Q: Which surface does this antibody Fv cover on its target, a putative bacterial HTH domain antitoxin?

The target sequence is: MRVAVDLPNDFVEMLTEQAIAKEMRLAYALSLFKDARITIAKAAELAGITIYEFMAACKANRIPVIEVSREELVQELQSIGRHP

The starting design is: VH: EVQLVESGGGLVQPGGSLRLSCAASGFTFSNYLMNWVRQAPGKGLEWVGEIAGVLGIITTHYAESVKGRFTISRDDSKNSLYLQMNSLKTEDTAVYYCARDSYLPGGLGPPPTPFDPWGQGTTVTVSS VL: DIVMTQTPLSLSVTPGQPASISCKSSQSVLFMIDTSDLNWVLQKPGQSPQRLIYEASNRFSGVPDRFSGSGSGTDFTLKISRVEAEDVGVYYCMQDLGLYTFGQGTKLEIK

Predicted structure:
């Protein structure tokens, strides 16, 4: 689904449209994940990044992943990205 | 091989400004969260602030004691971390350390990146 | 802010004897359901702080196995099974879940 938004120029003046969209998707994914509305795998997919990158973003934004165990995360990694 | 070297400390009057630098080597600087920590003479460790650069997005956080007066920045192309200190107070007198932190918990995927905390420190003295 | 409270603040130990340091956080420091963002740092006299333990119980490379950490959530303990002269210094617990805060430090001395 494509969603158009209007943004004030002074917030985005030095960024490409693609960079803005990418940052907005990450911010949205972080918000949904923080509120437990999506799983970590779905949040990474929404942001268009790996689970590793999404976890790094969580740490940077001080969002704990307290609902997830190492075992669950390993299982999700095996199902999504480890099999060629 | 992993090194963090702080510089820029010195004597400054209250209300003055000073800029600290931290030169990093021996690791991929852009992959790490970076911190400033300080220690007043005879006192314990106090966190000052952090800067993250995940996917090119800069995120900073500061201790309440320095918020609005201190600004952290990084230049990943120069492997350098900076602390701009404005409106300095006598209570800002301390040894300032830079420290590296990992974004990921240990044991997930590749071997964990070590949490190597500390440079050698640079001394800032704020006195009239 | 998450407050870290260490006890004792000072500890004098005969060489070869065990030592134990408590660290309590004002809030849970779980990052994942089974992972606590709790670290132990040692500052030897006249030196920069150095890493000791991460995620409550994992020793950094090069840390002797006489150091062990335990605990989860809010209550944590650092134990030294047999104190040696080189262990003198100030031990800090530090959480890195809700930004960063340090305990007050525990000074370890040899009797």
């Amino acid at each position: 689904m494509r969603v158009a938004v209007d943004l004030p120029n002074d917030f985005v003046e030095m960024l490409t449209e693609q960079a803005i969209a990418k940052e907005m998707r990450l911010a949205y994914a972080l918000s949904l994940f923080k509120d437990a509305r999506i799983t970590i795998a779905k949040a990474a997919e929404l942001a268009g990044i790996t689970i590793y990158e999404f976890m790094a973003a969580c740490k940077a934004n001080r969002i704990p992943v307290i609902e997830v165990s190492r075992e669950e995360l390993v299982q999700e990694l095996q199902s999504i990205g480890r099999h060629p | 091989e992993v090194q963090l070297v702080e510089s820029g400390g010195g004597l400054v009057q209250p209300g003055g400004s000073l800029r600290l630098s931290c030169a990093a080597s021996g690791f991929t600087f852009s992959n790490y969260l970076m911190n400033w920590v300080r220690q007043a003479p005879g006192k314990g460790l106090e966190w000052v602030g952090e800067i993250a650069g995940v996917l090119g997005i800069i995120t900073t956080h500061y201790a309440e004691s320095v918020k609005g007066r201190f600004t952290i920045s990084r230049d990943d192309s120069k492997n350098s971390l900076y602390l701009q200190m404005n409106s300095l107070k006598t209570e800002d007198t301390a040894v300032y350390y830079c420290a590296r932190d990992s974004y990921l918990p240990g044991g997930l995927g590749p071997p964990p990146t070590p949490f190597d905390p500390w440079g050698q420190g640079t001394t800032v003295t704020v006195s009239s | 802010d998450i407050v870290m409270t260490q006890t004792p603040l000072s500890l004098s130990v005969t060489p070869g004897q065990p030592a134990s340091i408590s660290c309590k956080s004002s809030q849970s420091v779980l990052f994942m359901i089974d992972t606590s963002d709790l670290n132990w740092v040692l500052q030897k006299p006249g030196q920069s702080p150095q890493r000791l333990i991460y995620e409550a119980s994992n020793r950094f490379s090069g840390v002797p196995d006489r150091f062990s950490g335990s605990g989860s959530g809010t209550d944590f303990t650092l134990k030294i099974s047999r104190v040696e002269a080189e262990d003198v210094g100030v031990y800090y617990c530090m959480q890195d879940l809700g930004l960063y805060t340090f305990g007050q430090g525990t000074k370890l001395e040899i009797k």

A: It mainly covers the target helix carrying Tyr52, Met55 and Lys59, the loop from Arg62 to Ser69, and the next helix around Arg70. Heavy-chain loops lie over the first helix, light-chain CDR-L1 pairs with the target loop's backbone, and acidic binder residues meet the three basic side chains. Numbering runs sequentially along each chain. All structures and binding changes here are computed predictions, not observations.

Q: What comes of heavy-chain L108D in CDR-H3 with light-chain E55I in CDR-L2?

A: Predicted binding is about the same, so the starting design remains the current lead. Heavy-chain Leu108 rests against target Arg70 and Leu73, and light-chain Glu55 forms a salt bridge with that arginine. The candidate has no reliable pose to show what takes their place.

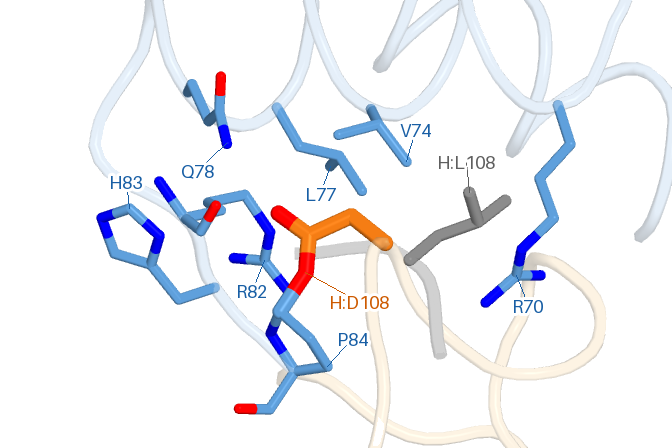
Heavy-chain L108D near target Arg70, Val74 and Leu77, with the old side chain gray, the new one orange and target residues blue. Each close-up shows one of several predicted models, with close polar atoms joined by dashes; the description keeps to bonds found in a majority of the models.

Q: And light-chain L30F, in CDR-L1?

A: It ranks worse and is dropped. The leucine only grazes target Pro64 and Ile66. A rigid ring may fit poorly at this edge, but its placement is too uncertain to tell.

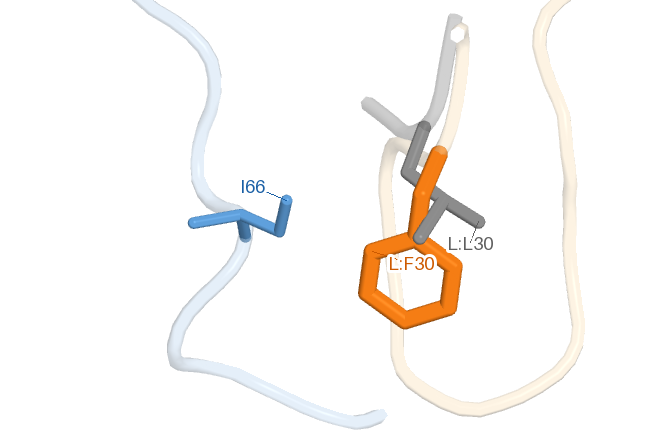
Light-chain L30F beside target Ile66, with the candidate laid onto the earlier design's pose.

Q: How about heavy-chain P110F in CDR-H3 with light-chain T35I in CDR-L1?

A: The pair is predicted to improve binding and becomes the current lead. Heavy-chain Pro110 has no consistent partner, whereas phenylalanine packs against target Tyr52, plausibly burying aromatic surface. Light-chain position 35 only brushes target Arg70 with either side chain.

Elsewhere, heavy-chain Leu33 and Asp101 engage target Lys59, while heavy-chain Gly106 loses its hydrogen bond to target Arg70 and light-chain Phe31 gives up some loop contacts. Neither replacement can be credited alone.

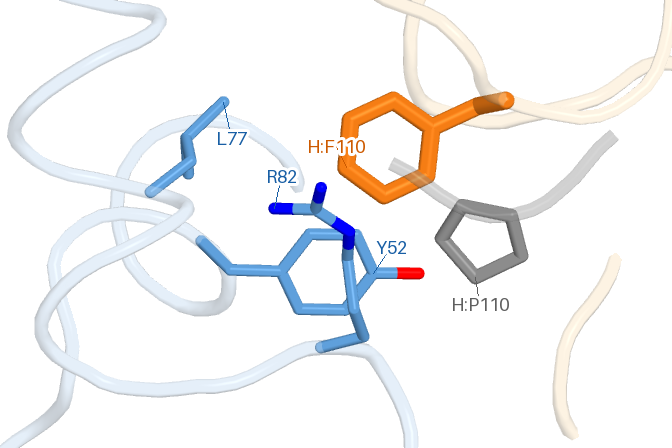
Heavy-chain P110F with target Tyr52, Leu77 and Arg82.

Q: What do heavy-chain L104D and light-chain M32S do in those same loops?

A: They bring a large predicted loss. In the current lead, heavy-chain Leu104 sits against target Tyr52 and Met55, and light-chain Met32 against target Arg70 and Leu73. No dependable pose emerges, but short polar side chains probably cover these surfaces poorly.

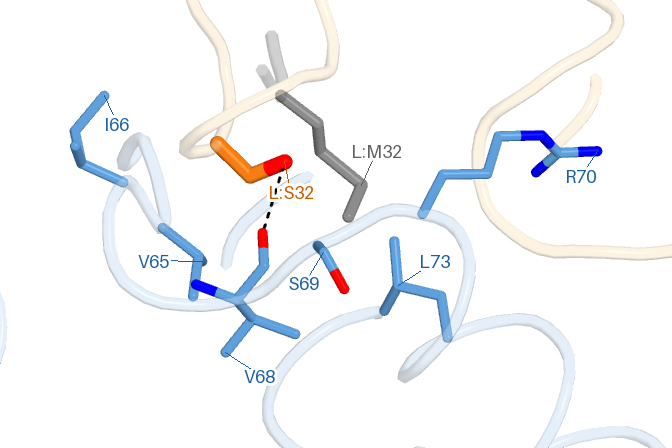
Light-chain M32S with target Val68, Ser69, Arg70 and Leu73.

Q: What about heavy-chain L33Y, in CDR-H1?

A: It is computed to be unfavorable, so the leucine stays. That leucine leans on target Lys59, whose long hydrocarbon stem suits a nonpolar neighbor. Tyrosine might crowd the site, though the candidate's pose is unresolved.

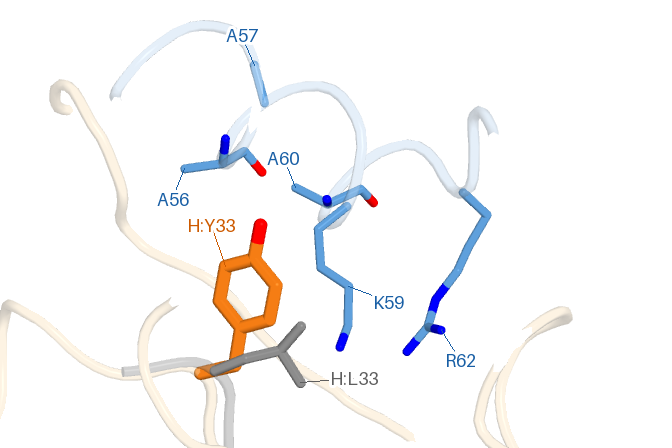
Heavy-chain L33Y near target Lys59, Ala60 and Arg62, laid onto the earlier design's pose.

Q: Suppose heavy-chain Y103N comes with light-chain I33R, D37E and Y100P?

A: Predicted binding is stronger, and all four enter the current lead. In CDR-L1, light-chain Ile33 and Asp37 have no stable contacts just before this change. The new Arg33 forms a salt bridge with target Glu72, hydrogen-bonds to the backbone of target Glu67 and Val68, and lies against target Ser69. Light-chain Glu37, one carbon longer than aspartate, packs and pairs its charge with target Lys59.

In CDR-H3, heavy-chain Asn103 retains little of the tyrosine's contact with target Ala56. In CDR-L3, light-chain Pro100 still touches target Arg62 but lacks the tyrosine's hydrogen bond. Heavy-chain Gly106 regains target Arg70, while heavy-chain Leu33 and Asp101 release target Lys59. The new charge pairs may help, but no replacement is isolated.

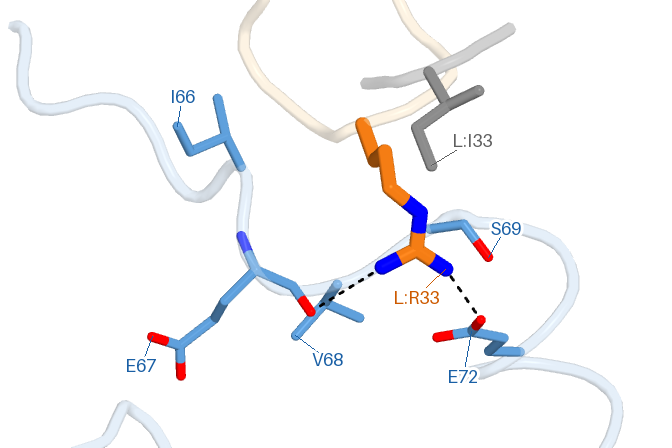
Light-chain I33R with target Glu67, Val68, Ser69 and Glu72.

Q: How do heavy-chain G106A and L108K fare with light-chain M32S and R33L?

A: That candidate ranks far worse. Heavy-chain Ala106 loses the backbone hydrogen bond to target Arg70, and heavy-chain Lys108 abandons the leucine's packing against target Tyr52 and Arg70. Light-chain Ser32 trades methionine's packing for a hydrogen bond to the backbone of target Val68. Light-chain Leu33 follows the loop but cannot pair with target Glu72. Lost packing around the target arginine is one plausible cause.

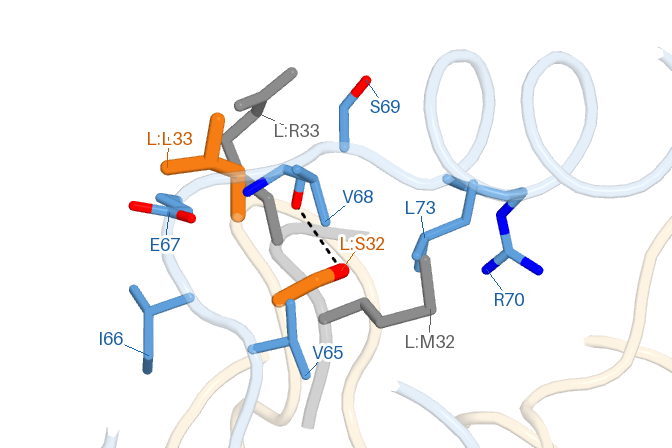
Light-chain R33L and M32S along target Val65 to Arg70.

Q: And heavy-chain P105M with light-chain F31E, R33N and D34Y?

A: Predicted binding is much weaker. Heavy-chain Pro105 only skims target Lys59, but light-chain Phe31, Arg33 and Asp34 hydrogen-bond along the target backbone between Val65 and Arg70. The phenylalanine also covers target Lys59, Pro64 and Val65. The candidate cannot be placed reliably, so disruption of this CDR-L1 pairing is only an inference.

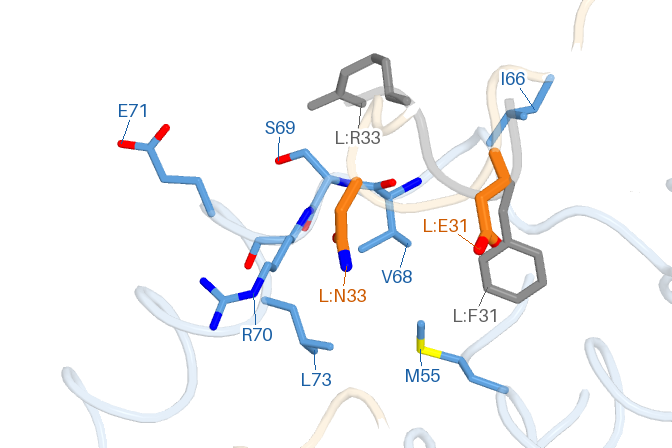
Light-chain F31E and R33N near target Met55, Ile66 and Val68, laid onto the earlier design's pose.

Q: What follows from heavy-chain N103Y and D116A plus light-chain R33L and S36T?

A: The ranking hardly moves, and the current lead stands. Heavy-chain Tyr103 recovers packing against target Ala56. Light-chain Leu33 gives up the salt bridge but lies along target Ile66 to Ser69, keeping the backbone bond to Val68. Heavy-chain position 116 and light-chain position 36 have no regular partners before or after. Added packing may offset the lost charge pair.

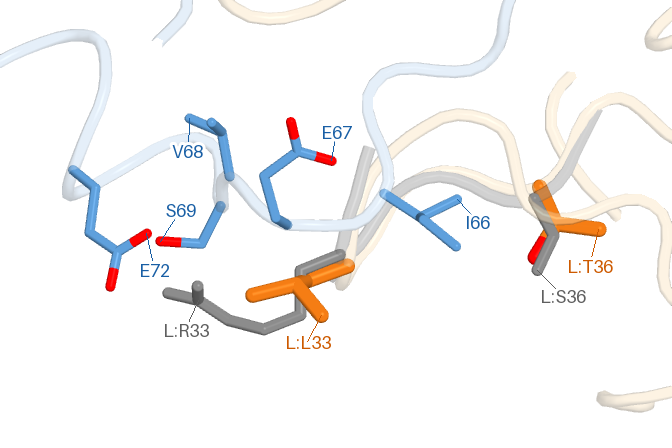
Light-chain R33L and S36T with target Ile66 to Ser69 and Glu72.

Q: What of heavy-chain G106D with light-chain R33H, E37W and D96W?

A: They are predicted to impair binding greatly. In the current lead, light-chain Glu37 and CDR-L3 Asp96 both form salt bridges with target Lys59, and the aspartate also pairs with target Arg62. Bulky, neutral tryptophans cannot do that. The bonds from heavy-chain Gly106 to target Arg70 and light-chain Arg33 to target Glu72 may also suffer, but there is no trustworthy pose to check.

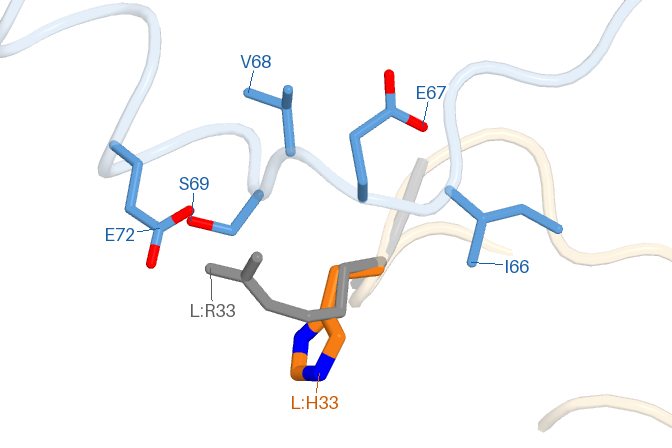
Light-chain R33H with target Glu67, Val68 and Glu72.

Q: How does light-chain M32V with E37Y compare?

A: It is computed to be highly unfavorable. Light-chain Val32 touches target Val65 and Leu73 in place of methionine's partners, target Met55, Ser69 and Arg70. Light-chain Tyr37 still meets target Lys59, but without a salt bridge. Heavy-chain Asp101 and Ser102 pick up that lysine, while heavy-chain Gly106 lets go of target Arg70. Shorter reach and lost charge could both contribute.

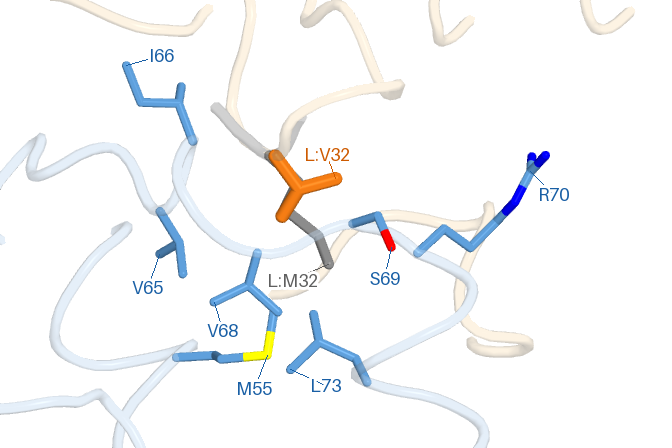
Light-chain M32V with target Met55, Val65, Arg70 and Leu73.

Q: And light-chain L97V alone, in CDR-L3?

A: This is a predicted gain, and valine joins the current lead. Both side chains rest on target Pro64, and light-chain Glu37 loses its packing against target Lys59 while keeping the salt bridge. A smaller residue may fit more easily, but the contacts do not explain the gain.

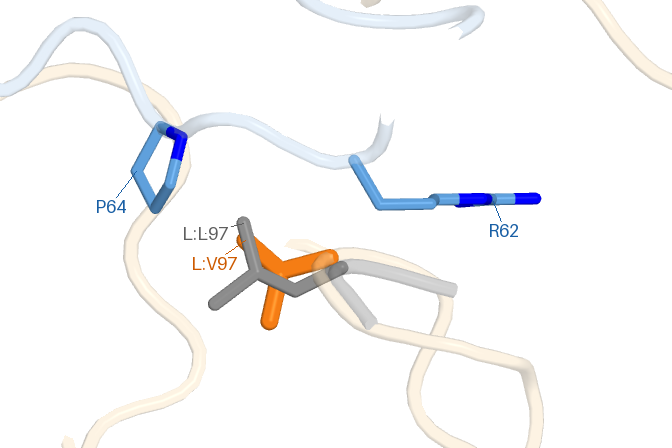
Light-chain L97V beside target Arg62 and Pro64.

Q: What does light-chain V97I do there?

A: It ranks far worse, so valine stays. Isoleucine also rests on target Pro64, and no contact change accounts for the drop. Since valine outranks both leucine and isoleucine, each one carbon larger, space may be tight.

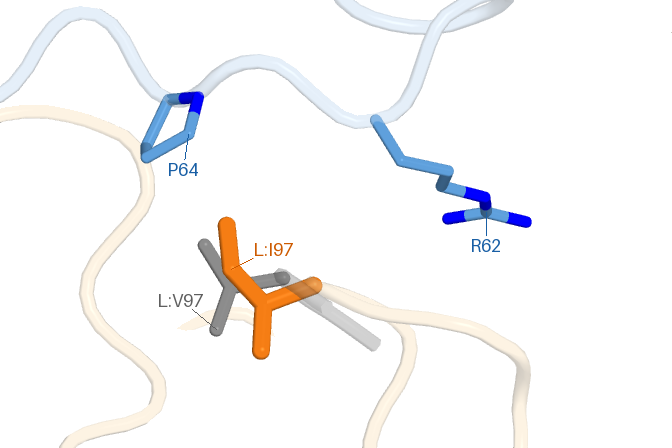
Light-chain V97I beside target Arg62 and Pro64.

Q: What about heavy-chain L104W with light-chain L30Y, F31M and V97E?

A: The predicted loss is large. Heavy-chain Trp104 keeps target Met55 and adds Lys59, while light-chain position 30 stays peripheral. Light-chain Met31 loses the ring's packing against target Lys59 and Val65, along with the backbone bond to target Ile66. Light-chain Glu97 scarcely reaches target Pro64. Light-chain Asp34 and Glu37 also lose their bonds to target Arg70 and Lys59, suggesting a wider disturbance of CDR-L1.

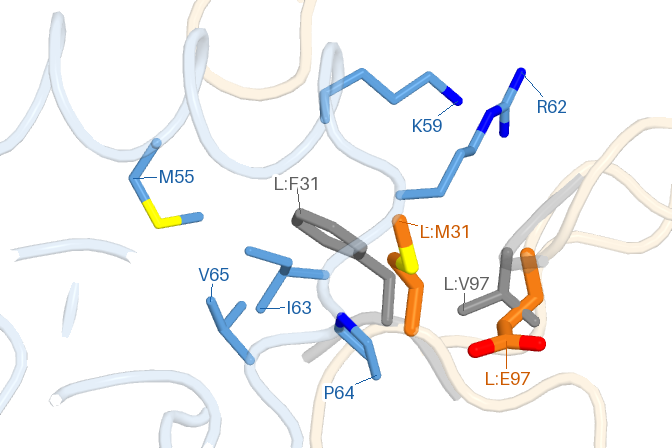
Light-chain F31M and V97E with target Lys59, Arg62, Pro64 and Val65.

Q: How does heavy-chain N103E do?

A: Predicted binding is essentially unchanged, and it is not kept. Asparagine only brushes target Ala56 and Lys59, and glutamate finds no lasting partner despite the nearby positive charge. This CDR-H3 position seems to contribute little.

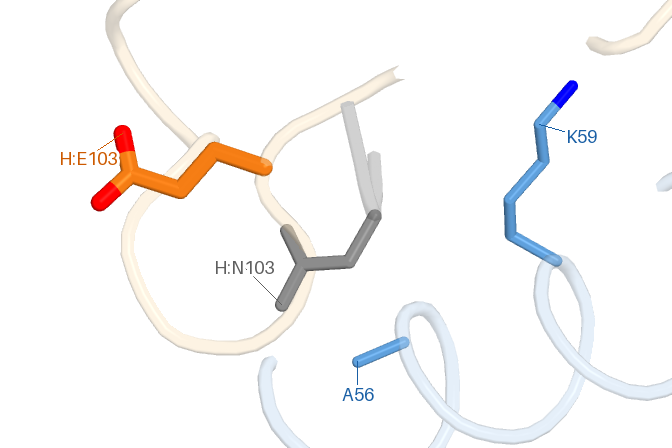
Heavy-chain N103E near target Ala56 and Lys59.

Q: And heavy-chain G106S with G107A, further along that loop?

A: Together they are predicted to impair binding. Heavy-chain Ser106 still hydrogen-bonds to target Arg70, though no longer through its backbone, and heavy-chain Ala107 adds packing there that glycine lacks. Light-chain Met32 meanwhile loses that arginine. The glycines may permit a loop shape worth more than the added contacts.

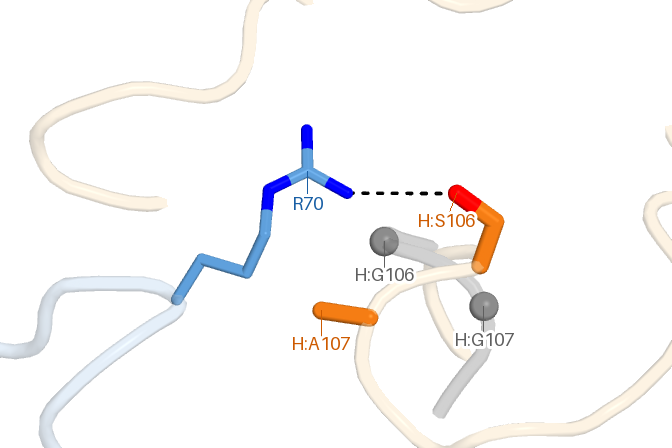
Heavy-chain G107A and G106S beside target Arg70, with the old binder laid onto the new pose.

Q: What happens with heavy-chain I57S and T59Y in CDR-H2, plus light-chain R33L and V97W?

A: Predicted binding is far weaker. Heavy-chain Ser57 nearly loses the isoleucine's contact with target Glu23, while heavy-chain Tyr59 packs against target Ala60 and Asn61, which threonine only grazes. Light-chain Leu33 leaves the loop backbone for target Arg70 and Leu73, and light-chain Phe31 loses its bond to target Val65. Light-chain Trp97 reaches target Ile66 as well as Pro64. Its bulk may displace CDR-L1, since light-chain R33L is tolerated in another combination, but that is unproven.

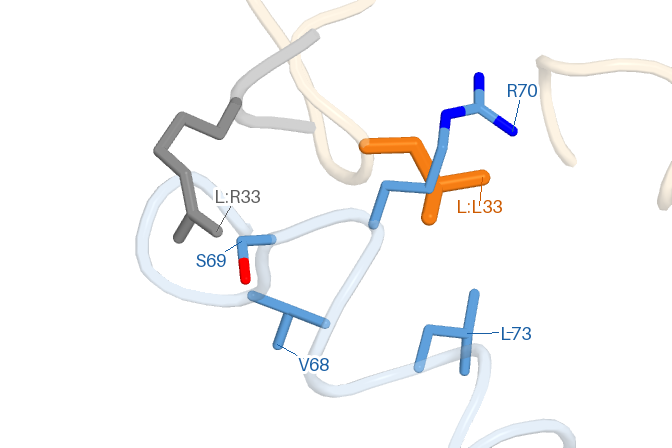
Light-chain R33L with target Val68, Ser69, Arg70 and Leu73, with the old binder laid onto the new pose.

Q: Which design ranks best overall?

A: It carries heavy-chain Y103N and P110F with light-chain I33R, T35I, D37E, L97V and Y100P. It ranks far better than the start, and its predicted interface is moderately confident.

Its sequence is: VH: EVQLVESGGGLVQPGGSLRLSCAASGFTFSNYLMNWVRQAPGKGLEWVGEIAGVLGIITTHYAESVKGRFTISRDDSKNSLYLQMNSLKTEDTAVYYCARDSNLPGGLGFPPTPFDPWGQGTTVTVSS VL: DIVMTQTPLSLSVTPGQPASISCKSSQSVLFMRDISELNWVLQKPGQSPQRLIYEASNRFSGVPDRFSGSGSGTDFTLKISRVEAEDVGVYYCMQDVGLPTFGQGTKLEIK

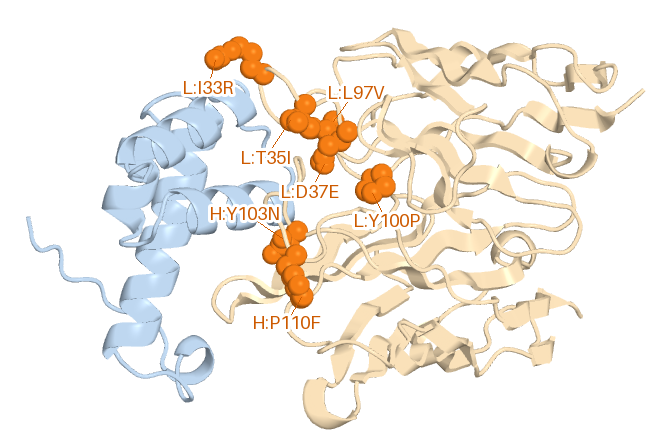
The whole final complex, with the target pale blue, the binder pale orange and side chains that differ from the start as orange spheres.

Q: So what does this target want from a binder?

A: The predictions favor a CDR-L1 that follows the target loop's backbone, with aromatic light-chain Phe31 over target Pro64 and Val65, long nonpolar light-chain Met32 between target Met55 and Arg70, and light-chain Asp34 bonded to that arginine's backbone. Light-chain Arg33 adds a charge pair with target Glu72, though it appears replaceable in some settings.

They also favor acids around target Lys59 and Arg62, supplied by light-chain Glu37 and Asp96 and heavy-chain Glu50 and Asp101. Nonpolar heavy-chain Val54, Leu55 and Leu104 cover the helix, and compact light-chain Val97 suits target Pro64.

The clearest things to avoid are larger side chains at light-chain position 97, aromatic rings at light-chain position 30 or heavy-chain position 33, and replacing heavy-chain Gly106 and Gly107 together. Shortening light-chain Met32 or removing the light-chain acids at target Lys59 also looks unfavorable, although that evidence comes only from combined replacements.